The starting design was an 89-residue minibinder that laid its first and fourth helices against a mostly helical face of its target, a bacterial HTH marR-type domain-containing protein.

Starting binder: SKKNKIKEIIPEIIEALSQIFPPEEMKRVEKLLEKIEKILEKAEKKGKPLTEEVIKKIEEALPDLDEPKKKVFYAFIKILIKKFNEEVE

Target: MQSPTGVGFLLSQMGVFVSDGFAERVAALGLTPPQVGVLRLISQTPGLSQQALADRLGILPSRMVGLVDDLEARGLVERSRNPQDRRLYALHPTERGWETLASVSVIAVEFEREVCAPLSEREAGVLTDLLRRLADGHELPVGVHLGYRHLTEGDAG

Predicted complex (target, then binder):
């Protein structure tokens, strides 16, 4: 029987709070969290294919195609050919994509500070270590938000 | 005042850039931010406002990154400069 005040409940509660807050803030840039997640992953792993990105984020290839197509249509991402295999394309942020990433990164840093404001820096550091240990113990991917696994066709837009 | 503001902002800029730059590039970025910090501290000790000459010196210290990343880095430096100037009244 789960207690409503146990770690699992509080993590679920804080997860909704944080996810909603982040979504609200990036909406000012005209983006959804899945779009931000894809764009950020492209920036941190230059040269990955769409299939590799979908695998990393744990979403269906067809949904990744839609997300990438939308980012490309917005002028945030572009394709270049793989020099070793002309049939493969590598994804890269455009100049506007990098400007958008800069804005997102500022939002993320400021929001992290707001979320952790009730804690001291030491306490926030301990909490981070504990959460990482829980994630590692359950074999969660590093730096990947699993919420993308449940994306609907409307989330790309 | 300005020195404390710079020390508070630099870690935030590092955190923001680390979320979007590949990890192997962040060592260079951090070293360049240290250079910029020293330039700003030197200007403050001389009691000089940020002039075009000081701004040009900061721009010359920009990292040897590809063009899109250089523009992102410069945008964060502009934020740092703006906050530095807001302490002057």
């Amino acid at each position: 029987m789960q207690s409503p005040t146990g770690v699992g409940f509080l993590l679920s509660q804080m997860g909704v709070f944080v996810s909603d807050g982040f979504a609200e803030r990036v909406a000012a840039l005209g983006l959804t969290p899945p779009q931000v997640g894809v764009l950020r992953l492209i920036s941190q792993t230059p040269g990955l294919s769409q299939q590799a990105l979908a695998d990393r984020l744990g979403i269906l290839p067809s949904r990744m195609v839609g997300l990438v197509d939308d980012l490309e249509a917005r002028g945030l991402v572009e394709r270049s050919r793989n020099p070793q295999d002309r049939r493969l394309y590598a994804l890269h942020p455009t100049e506007r994509g990098w400007e958008t990433l800069a804005s997102v990164s500022v939002i993320a840093v400021e929001f992290e500070r707001e979320v952790c404001a009730p804690l001291s820096e030491r306490e926030a550091g301990v909490l981070t270590d504990l959460l990482r240990r829980l994630a590692d113990g359950h074999e969660l991917p590093v730096g990947v938000h699993l919420g993308y696994r449940h994306l609907t066709e409307g989330d790309a837009g | 005042s300005k020195k404390n503001k710079i020390k508070e902002i630099i870690p935030e800029i590092i955190e923001a850039l680390s979320q979007i730059f590949p990890p192997e590039e962040m060592k260079r970025v951090e070293k360049l931010l240290e250079k910029i910090e020293k330039i700003l501290e030197k200007a403050e000790k001389k009691g000089k406002p940020l002039t075009e000459e000081v701004i040009k010196k900061i721009e010359e210290a920009l990292p040897d990154l590809d063009e899109p990343k250089k523009k992102v880095f410069y945008a964060f430096i502009k934020i740092l400069i703006k906050k530095f100037n807001e302490e002057v009244e």

On helix 1, binder Glu12 and Glu15 rested on target Val109, with Glu12 also forming a salt bridge to target Arg113. Binder Ile20, Phe21, Pro68, Lys69 and Val72 gathered around target Trp98, while binder Phe76 covered target Ala102 and Val106. All structures and outcomes here come from computational prediction and assessment of the interface, not from measurement. Each design was built from, and compared with, the best one so far, called the working design.

The first design, p.Phe21Met + p.Lys69Leu, was less likely to bind, by the model. Both original side chains, one in a loop and one on helix 4, had leaned on target Trp98. Their replacements were hydrophobic, but the binder could no longer be placed reliably, so no new contacts could be read.

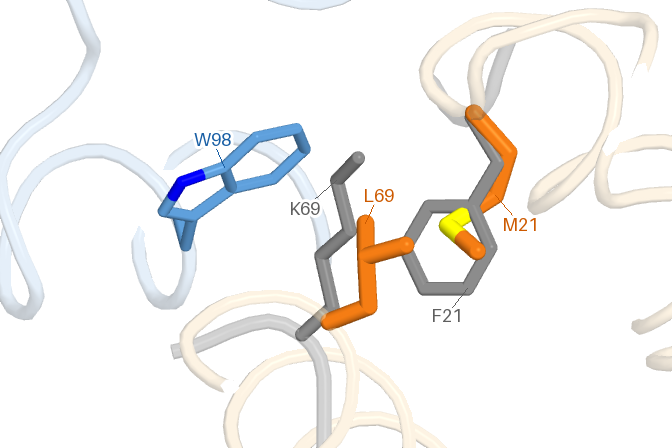
The changes p.Phe21Met + p.Lys69Leu near target Trp98, with old side chains gray, new ones orange and target residues blue. Dashes in these pictures mark polar contacts in a single prediction; only those that persist from model to model count as bonds in the text.

With p.Gln19Met + p.Phe21Met, the modelled likelihood of binding fell. Binder Gln19 had made a backbone hydrogen bond to target Gln44, and binder Phe21 had offered an aromatic ring to target Trp98. With methionine at both positions, the pose was uncertain.

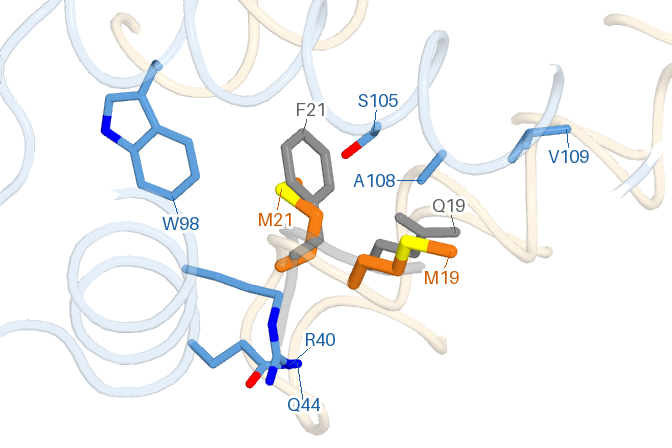
The changes p.Gln19Met + p.Phe21Met with target Arg40, Gln44, Trp98 and Ser105.

The pair p.Ala16Ser + p.Phe21Met left the binder far less likely to bind, by the model. Serine added a hydroxyl where binder Ala16 had touched target Ser105, and no dependable pose emerged. The shared p.Phe21Met was a suspect in all three designs, but was never tested alone.

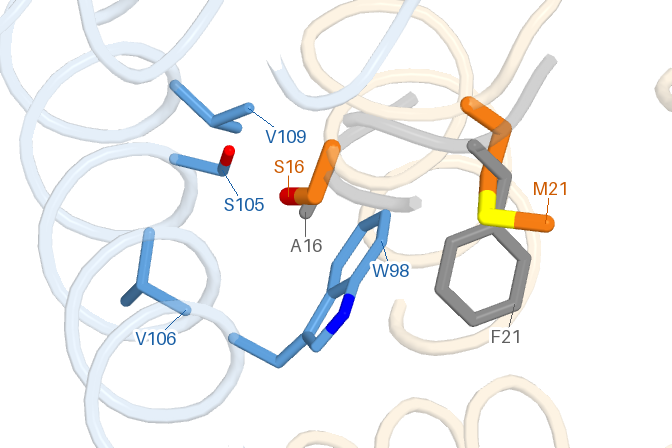
The changes p.Ala16Ser + p.Phe21Met with target Trp98, Ser105, Val106 and Val109.

Next came p.Glu12Ile + p.Ile20His, which the model judged more likely to bind. On helix 1, Ile12 gave up the salt bridge to target Arg113 and packed against target Val106, Val109 and Glu110, a largely nonpolar patch suited to a branched hydrocarbon. Binder His20 exchanged isoleucine's contacts with target Ser43, Trp98 and Leu101 for a hydrogen bond to target Ser105. The pose shifted, and binder Lys71 and Ala75 took over from Phe21 and Lys69 on target Trp98. This became the working design.

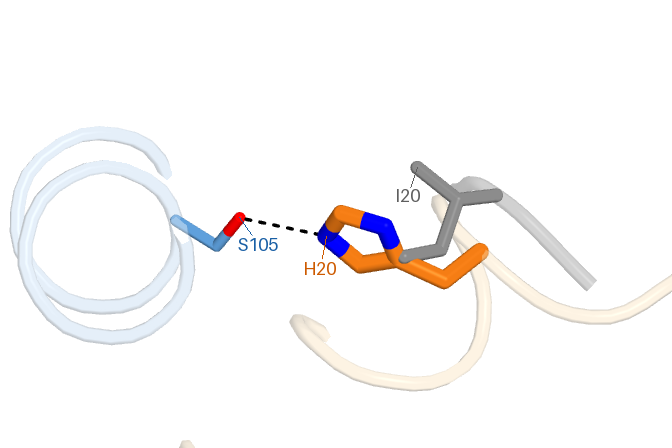
The change p.Ile20His by target Ser105, with the old binder laid onto the new pose.

Under p.Pro11Ser + p.Phe76His, binding became more likely, by the model. Binder Pro11 had only grazed target Arg113, whereas serine's hydroxyl could hydrogen-bond to it. On helix 4, the smaller His76 stayed against target Ala102 and Ser105 but left Val106, which binder Ile79 now covered. Either change could have supplied the gain, and both were carried forward.

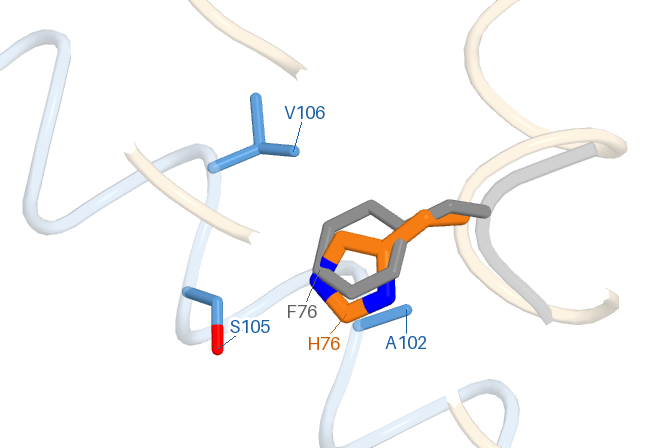
The change p.Phe76His with target Ala102, Ser105 and Val106.

The model rated p.Ile12Met + p.Glu15Asp about as likely to bind as the working design. Binder Met12 covered much the same patch as isoleucine, and Asp15 retained both the packing on target Val109 and the salt bridge to target Arg113. Preserving the chemistry apparently sufficed, but neither change was adopted.

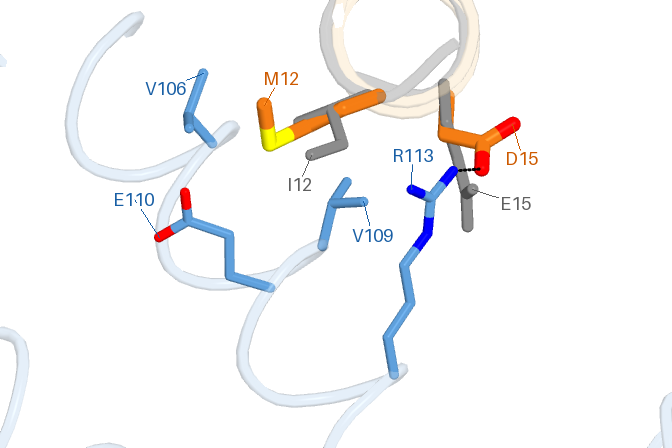
The changes p.Ile12Met + p.Glu15Asp with target Val106, Val109, Glu110 and Arg113.

For p.Glu15Trp + p.His76Ser, the predicted chance of binding dropped sharply. Tryptophan removed the binder's negative charge beside target Arg113, and serine removed the ring lying on target Ala102 and Ser105. Either loss might have mattered, but the pose was too uncertain to tell.

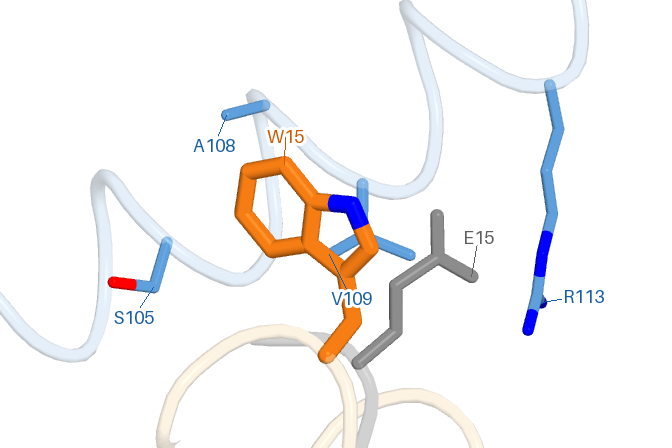
The change p.Glu15Trp with target Ser105, Ala108, Val109 and Arg113.

The design carrying p.Ile12Trp + p.Val72Trp was much less likely to bind, by the model. Binder Trp12 extended to target Val106 and Arg113, while Trp72 reached beyond target Trp98 to Leu101, Ala102 and Ser105. Yet binder Ala16 lost target Val106, and His76 replaced His20 as the hydrogen-bond partner of target Ser105. The bulky rings may have disturbed the fit despite touching more surface.

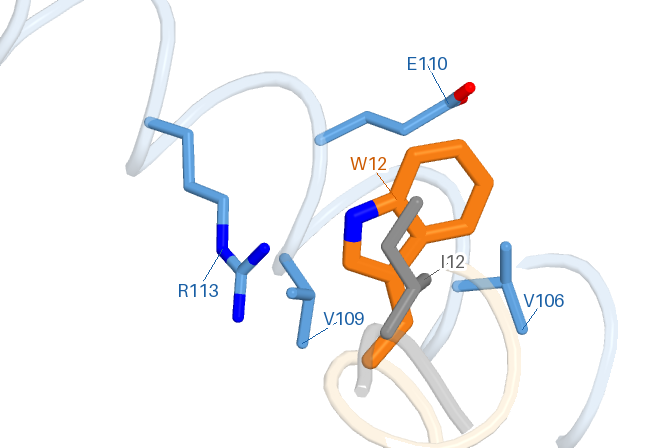
The change p.Ile12Trp with target Val106, Val109, Glu110 and Arg113.

Combining p.Ile13Ala + p.Ala16Tyr made binding far less likely in the model. Binder Ile13 had hardly reached the target, but Ala16 sat directly against target Ser105 and Val106. Tyrosine was plausibly too large for that space, although the lack of a reliable pose left this an inference.

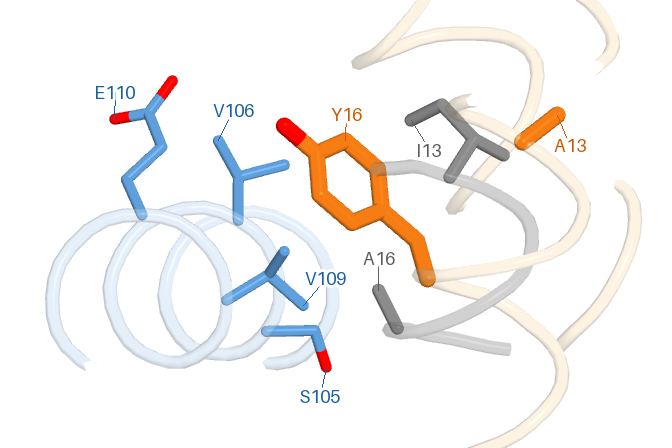
The changes p.Ile13Ala + p.Ala16Tyr with target Ser105, Val106, Val109 and Glu110.

With p.Ala16Gly + p.Val72Leu, the modelled likelihood of binding was essentially unchanged. Binder Gly16 only skimmed the target, and Leu72 stayed on target Trp98. Binder Ile12 picked up target Val106, and His76 took over the hydrogen bond to target Ser105 from His20, perhaps compensating. The working design stayed as it was.

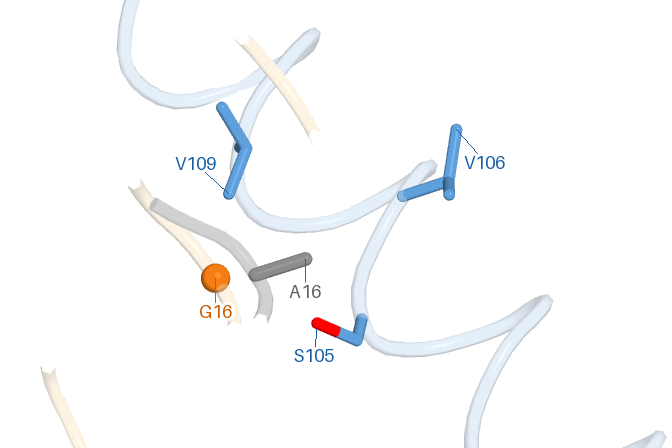
The change p.Ala16Gly with target Ser105, Val106 and Val109.

The helix 4 changes p.Pro68Val + p.Ala75Val gave a design less likely to bind, by the model. Binder Val68 kept target Trp98 but lost Pro46 in the target's loop. Binder Val75 spread from target Trp98 onto Glu99 and Ala102, and the salt bridge from binder Lys78 to target Glu95 disappeared. The added bulk may have displaced that pairing.

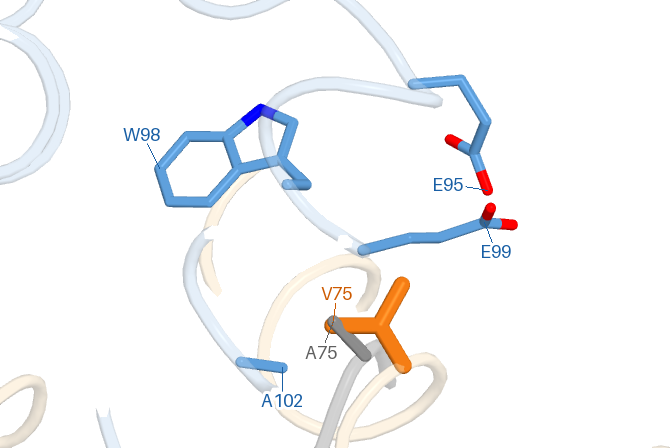
The change p.Ala75Val with target Glu95, Trp98, Glu99 and Ala102.

By the model, p.Ile12Val + p.His20Leu reduced the chance of binding. Binder Val12 still reached target Val106, Val109 and Glu110. Leucine, however, had no polar group to replace histidine's hydrogen bond to target Ser105, and binder Ala16 came away from target Val106.

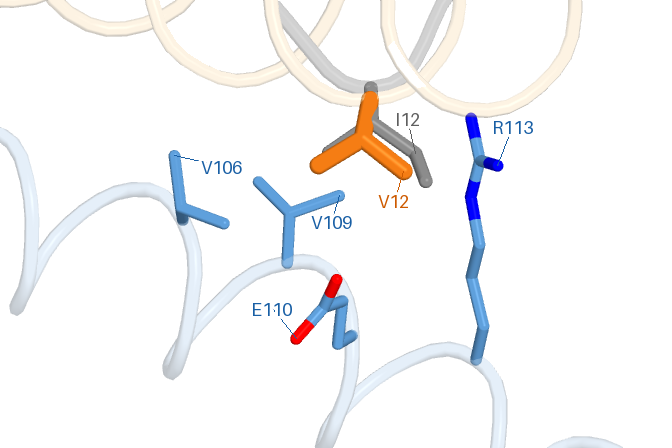
The change p.Ile12Val with target Val106, Val109, Glu110 and Arg113.

The design with p.Ile12Leu + p.His20Arg came out less likely to bind in the model. Binder Leu12 covered its patch broadly, but the long Arg20 left target Ser105 and merely brushed Ser43 and Gln44. Binder Ala16 and Ile79 both lost target Val106, and binder Pro68 lost target Trp98. This design and the previous one suggested that histidine suited position 20, though both also altered position 12.

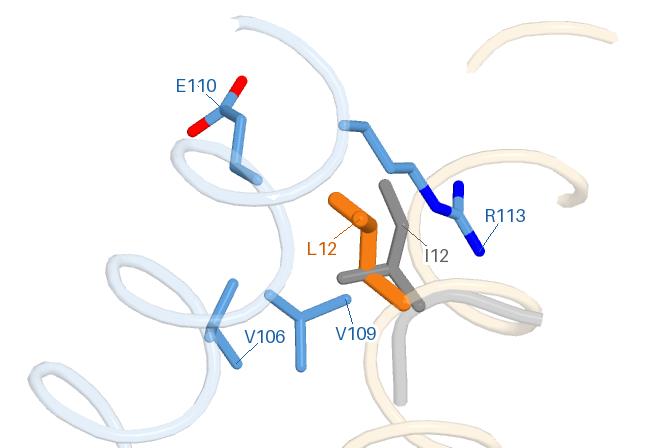
The change p.Ile12Leu with target Val106, Val109, Glu110 and Arg113.

After p.Ala75Glu + p.Ile79Met, binding was less likely, by the model. Binder Met79 preserved isoleucine's contacts with target Ala102, Ser103 and Val106. Binder Glu75 still touched target Trp98 but brought a negative charge close to target Glu95 and Glu99, and binder Lys78 lost its salt bridge to the latter. Repulsion was a reasonable explanation, though size could also have contributed, as with valine.

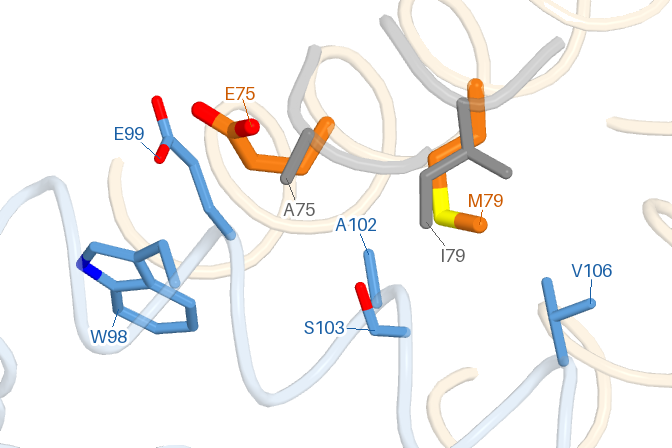
The changes p.Ala75Glu + p.Ile79Met with target Trp98, Glu99, Ala102, Ser103 and Val106.

The model found p.Glu15Ile + p.Pro68Glu far less likely to bind. Binder Ile15 stayed on target Val109 but could not form a salt bridge with Arg113. Binder Glu68 left target Trp98 and scarcely met Pro46, surfaces better suited to proline's nonpolar ring. The hydrogen bond from binder His20 to target Ser105 also went.

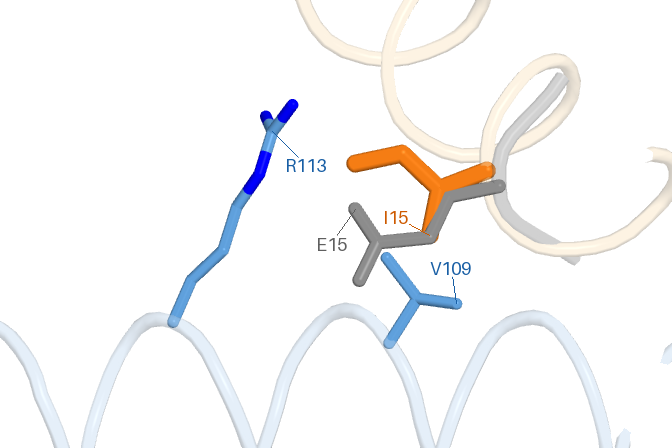
The change p.Glu15Ile with target Val109 and Arg113.

With p.Ile79Ala + p.Lys83Arg, the computed likelihood of binding fell steeply. Binder Arg83 maintained lysine's salt bridge to target Glu110, but Ala79 was too short to hold target Ala102, Ser103 and Val106. That lost packing seemed the likelier cause, and contacts from binder Ala16, His20 and Pro68 were lost alongside it.

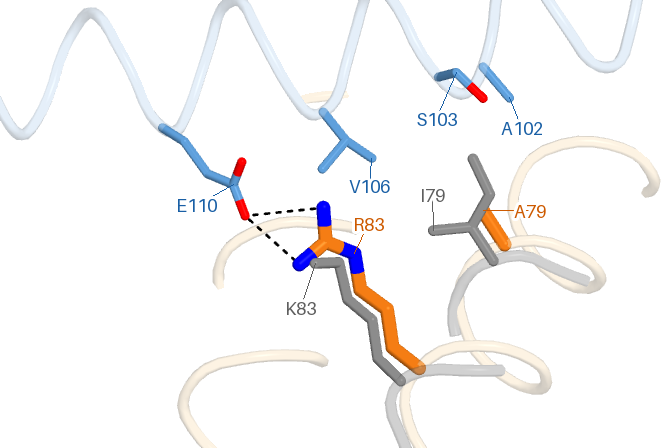
The changes p.Ile79Ala + p.Lys83Arg with target Ala102, Ser103, Val106 and Glu110.

The pair p.Gln19Glu + p.Lys83His left the binder about equally likely to bind, by the model. Binder position 19, previously in only slight contact, gained a salt bridge to target Arg40, while His83 gave up the one to target Glu110. These effects may have cancelled, and the changes were not kept. Binder Ala16, His20 and Pro68 lost the same contacts as in the preceding design, so those losses alone did not explain its steep fall.

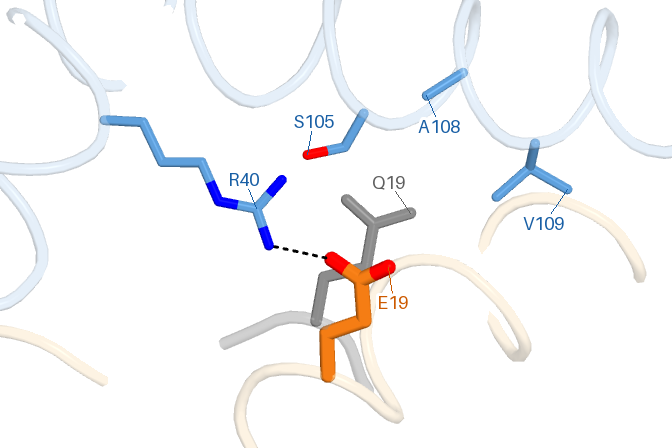
The change p.Gln19Glu with target Arg40, Ser105, Ala108 and Val109.

For p.Val72Ile + p.Glu86Lys, the model made binding more likely. Binder Ile72 held target Trp98 and also reached Leu101 and Ala102, suggesting that one extra carbon filled this hydrophobic patch well. Binder Gln19 gained a hydrogen bond to target Ser105, and binder His20 settled against target Leu101. Position 86 had no lasting target contact before or after, though an effect of its reversed charge could not be excluded. Both changes entered the working design.

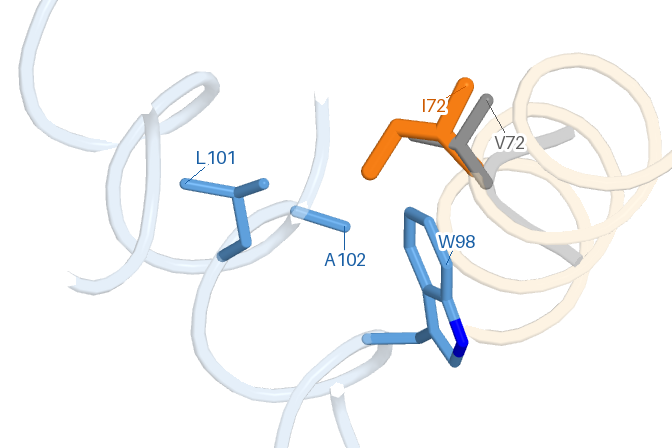
The change p.Val72Ile with target Trp98, Leu101 and Ala102.

That design was the best overall, with a confidently predicted interface, and was far more likely to bind than the start, by the model. It carried p.Pro11Ser + p.Glu12Ile + p.Ile20His + p.Val72Ile + p.Phe76His + p.Glu86Lys.

Final binder: SKKNKIKEIISIIIEALSQHFPPEEMKRVEKLLEKIEKILEKAEKKGKPLTEEVIKKIEEALPDLDEPKKKIFYAHIKILIKKFNKEVE

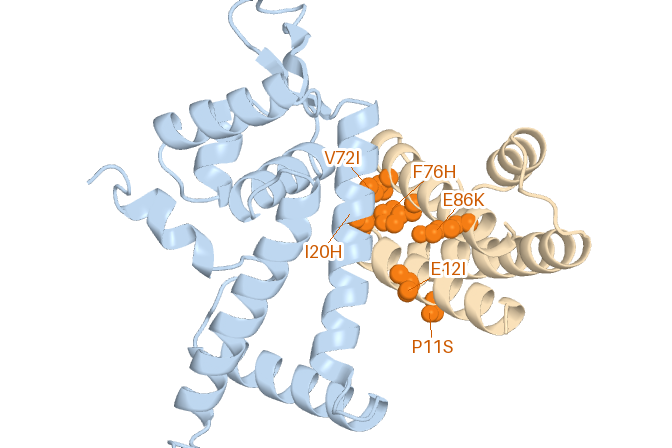
The whole final complex, with the target pale blue, the binder pale orange and side chains that differ from the start as orange spheres.

Because changes came in pairs, the lessons for single positions remained inferences. The predictions favored medium-sized hydrophobic side chains along the target helix from Trp98 to Val109: isoleucine at binder position 72 over target Trp98, Leu101 and Ala102, at 79 over target Val106, and at 12 over target Val109, where methionine was also tolerated. They favored small residues at binder positions 16 and 75, proline at 68 against target Pro46, and histidine at 76 over target Ala102.

Around this core, they favored polar partners: binder Gln19 and His20 for target Ser105, binder Ser11 and an acidic residue at 15 for target Arg113, and binder Lys78 and Lys83 for the target's glutamates at 95, 99 and 110. The predictions argued against large aromatics at binder positions 12, 15, 16 and 72, negative charge at 68 or 75, and shortening Ile79 to alanine.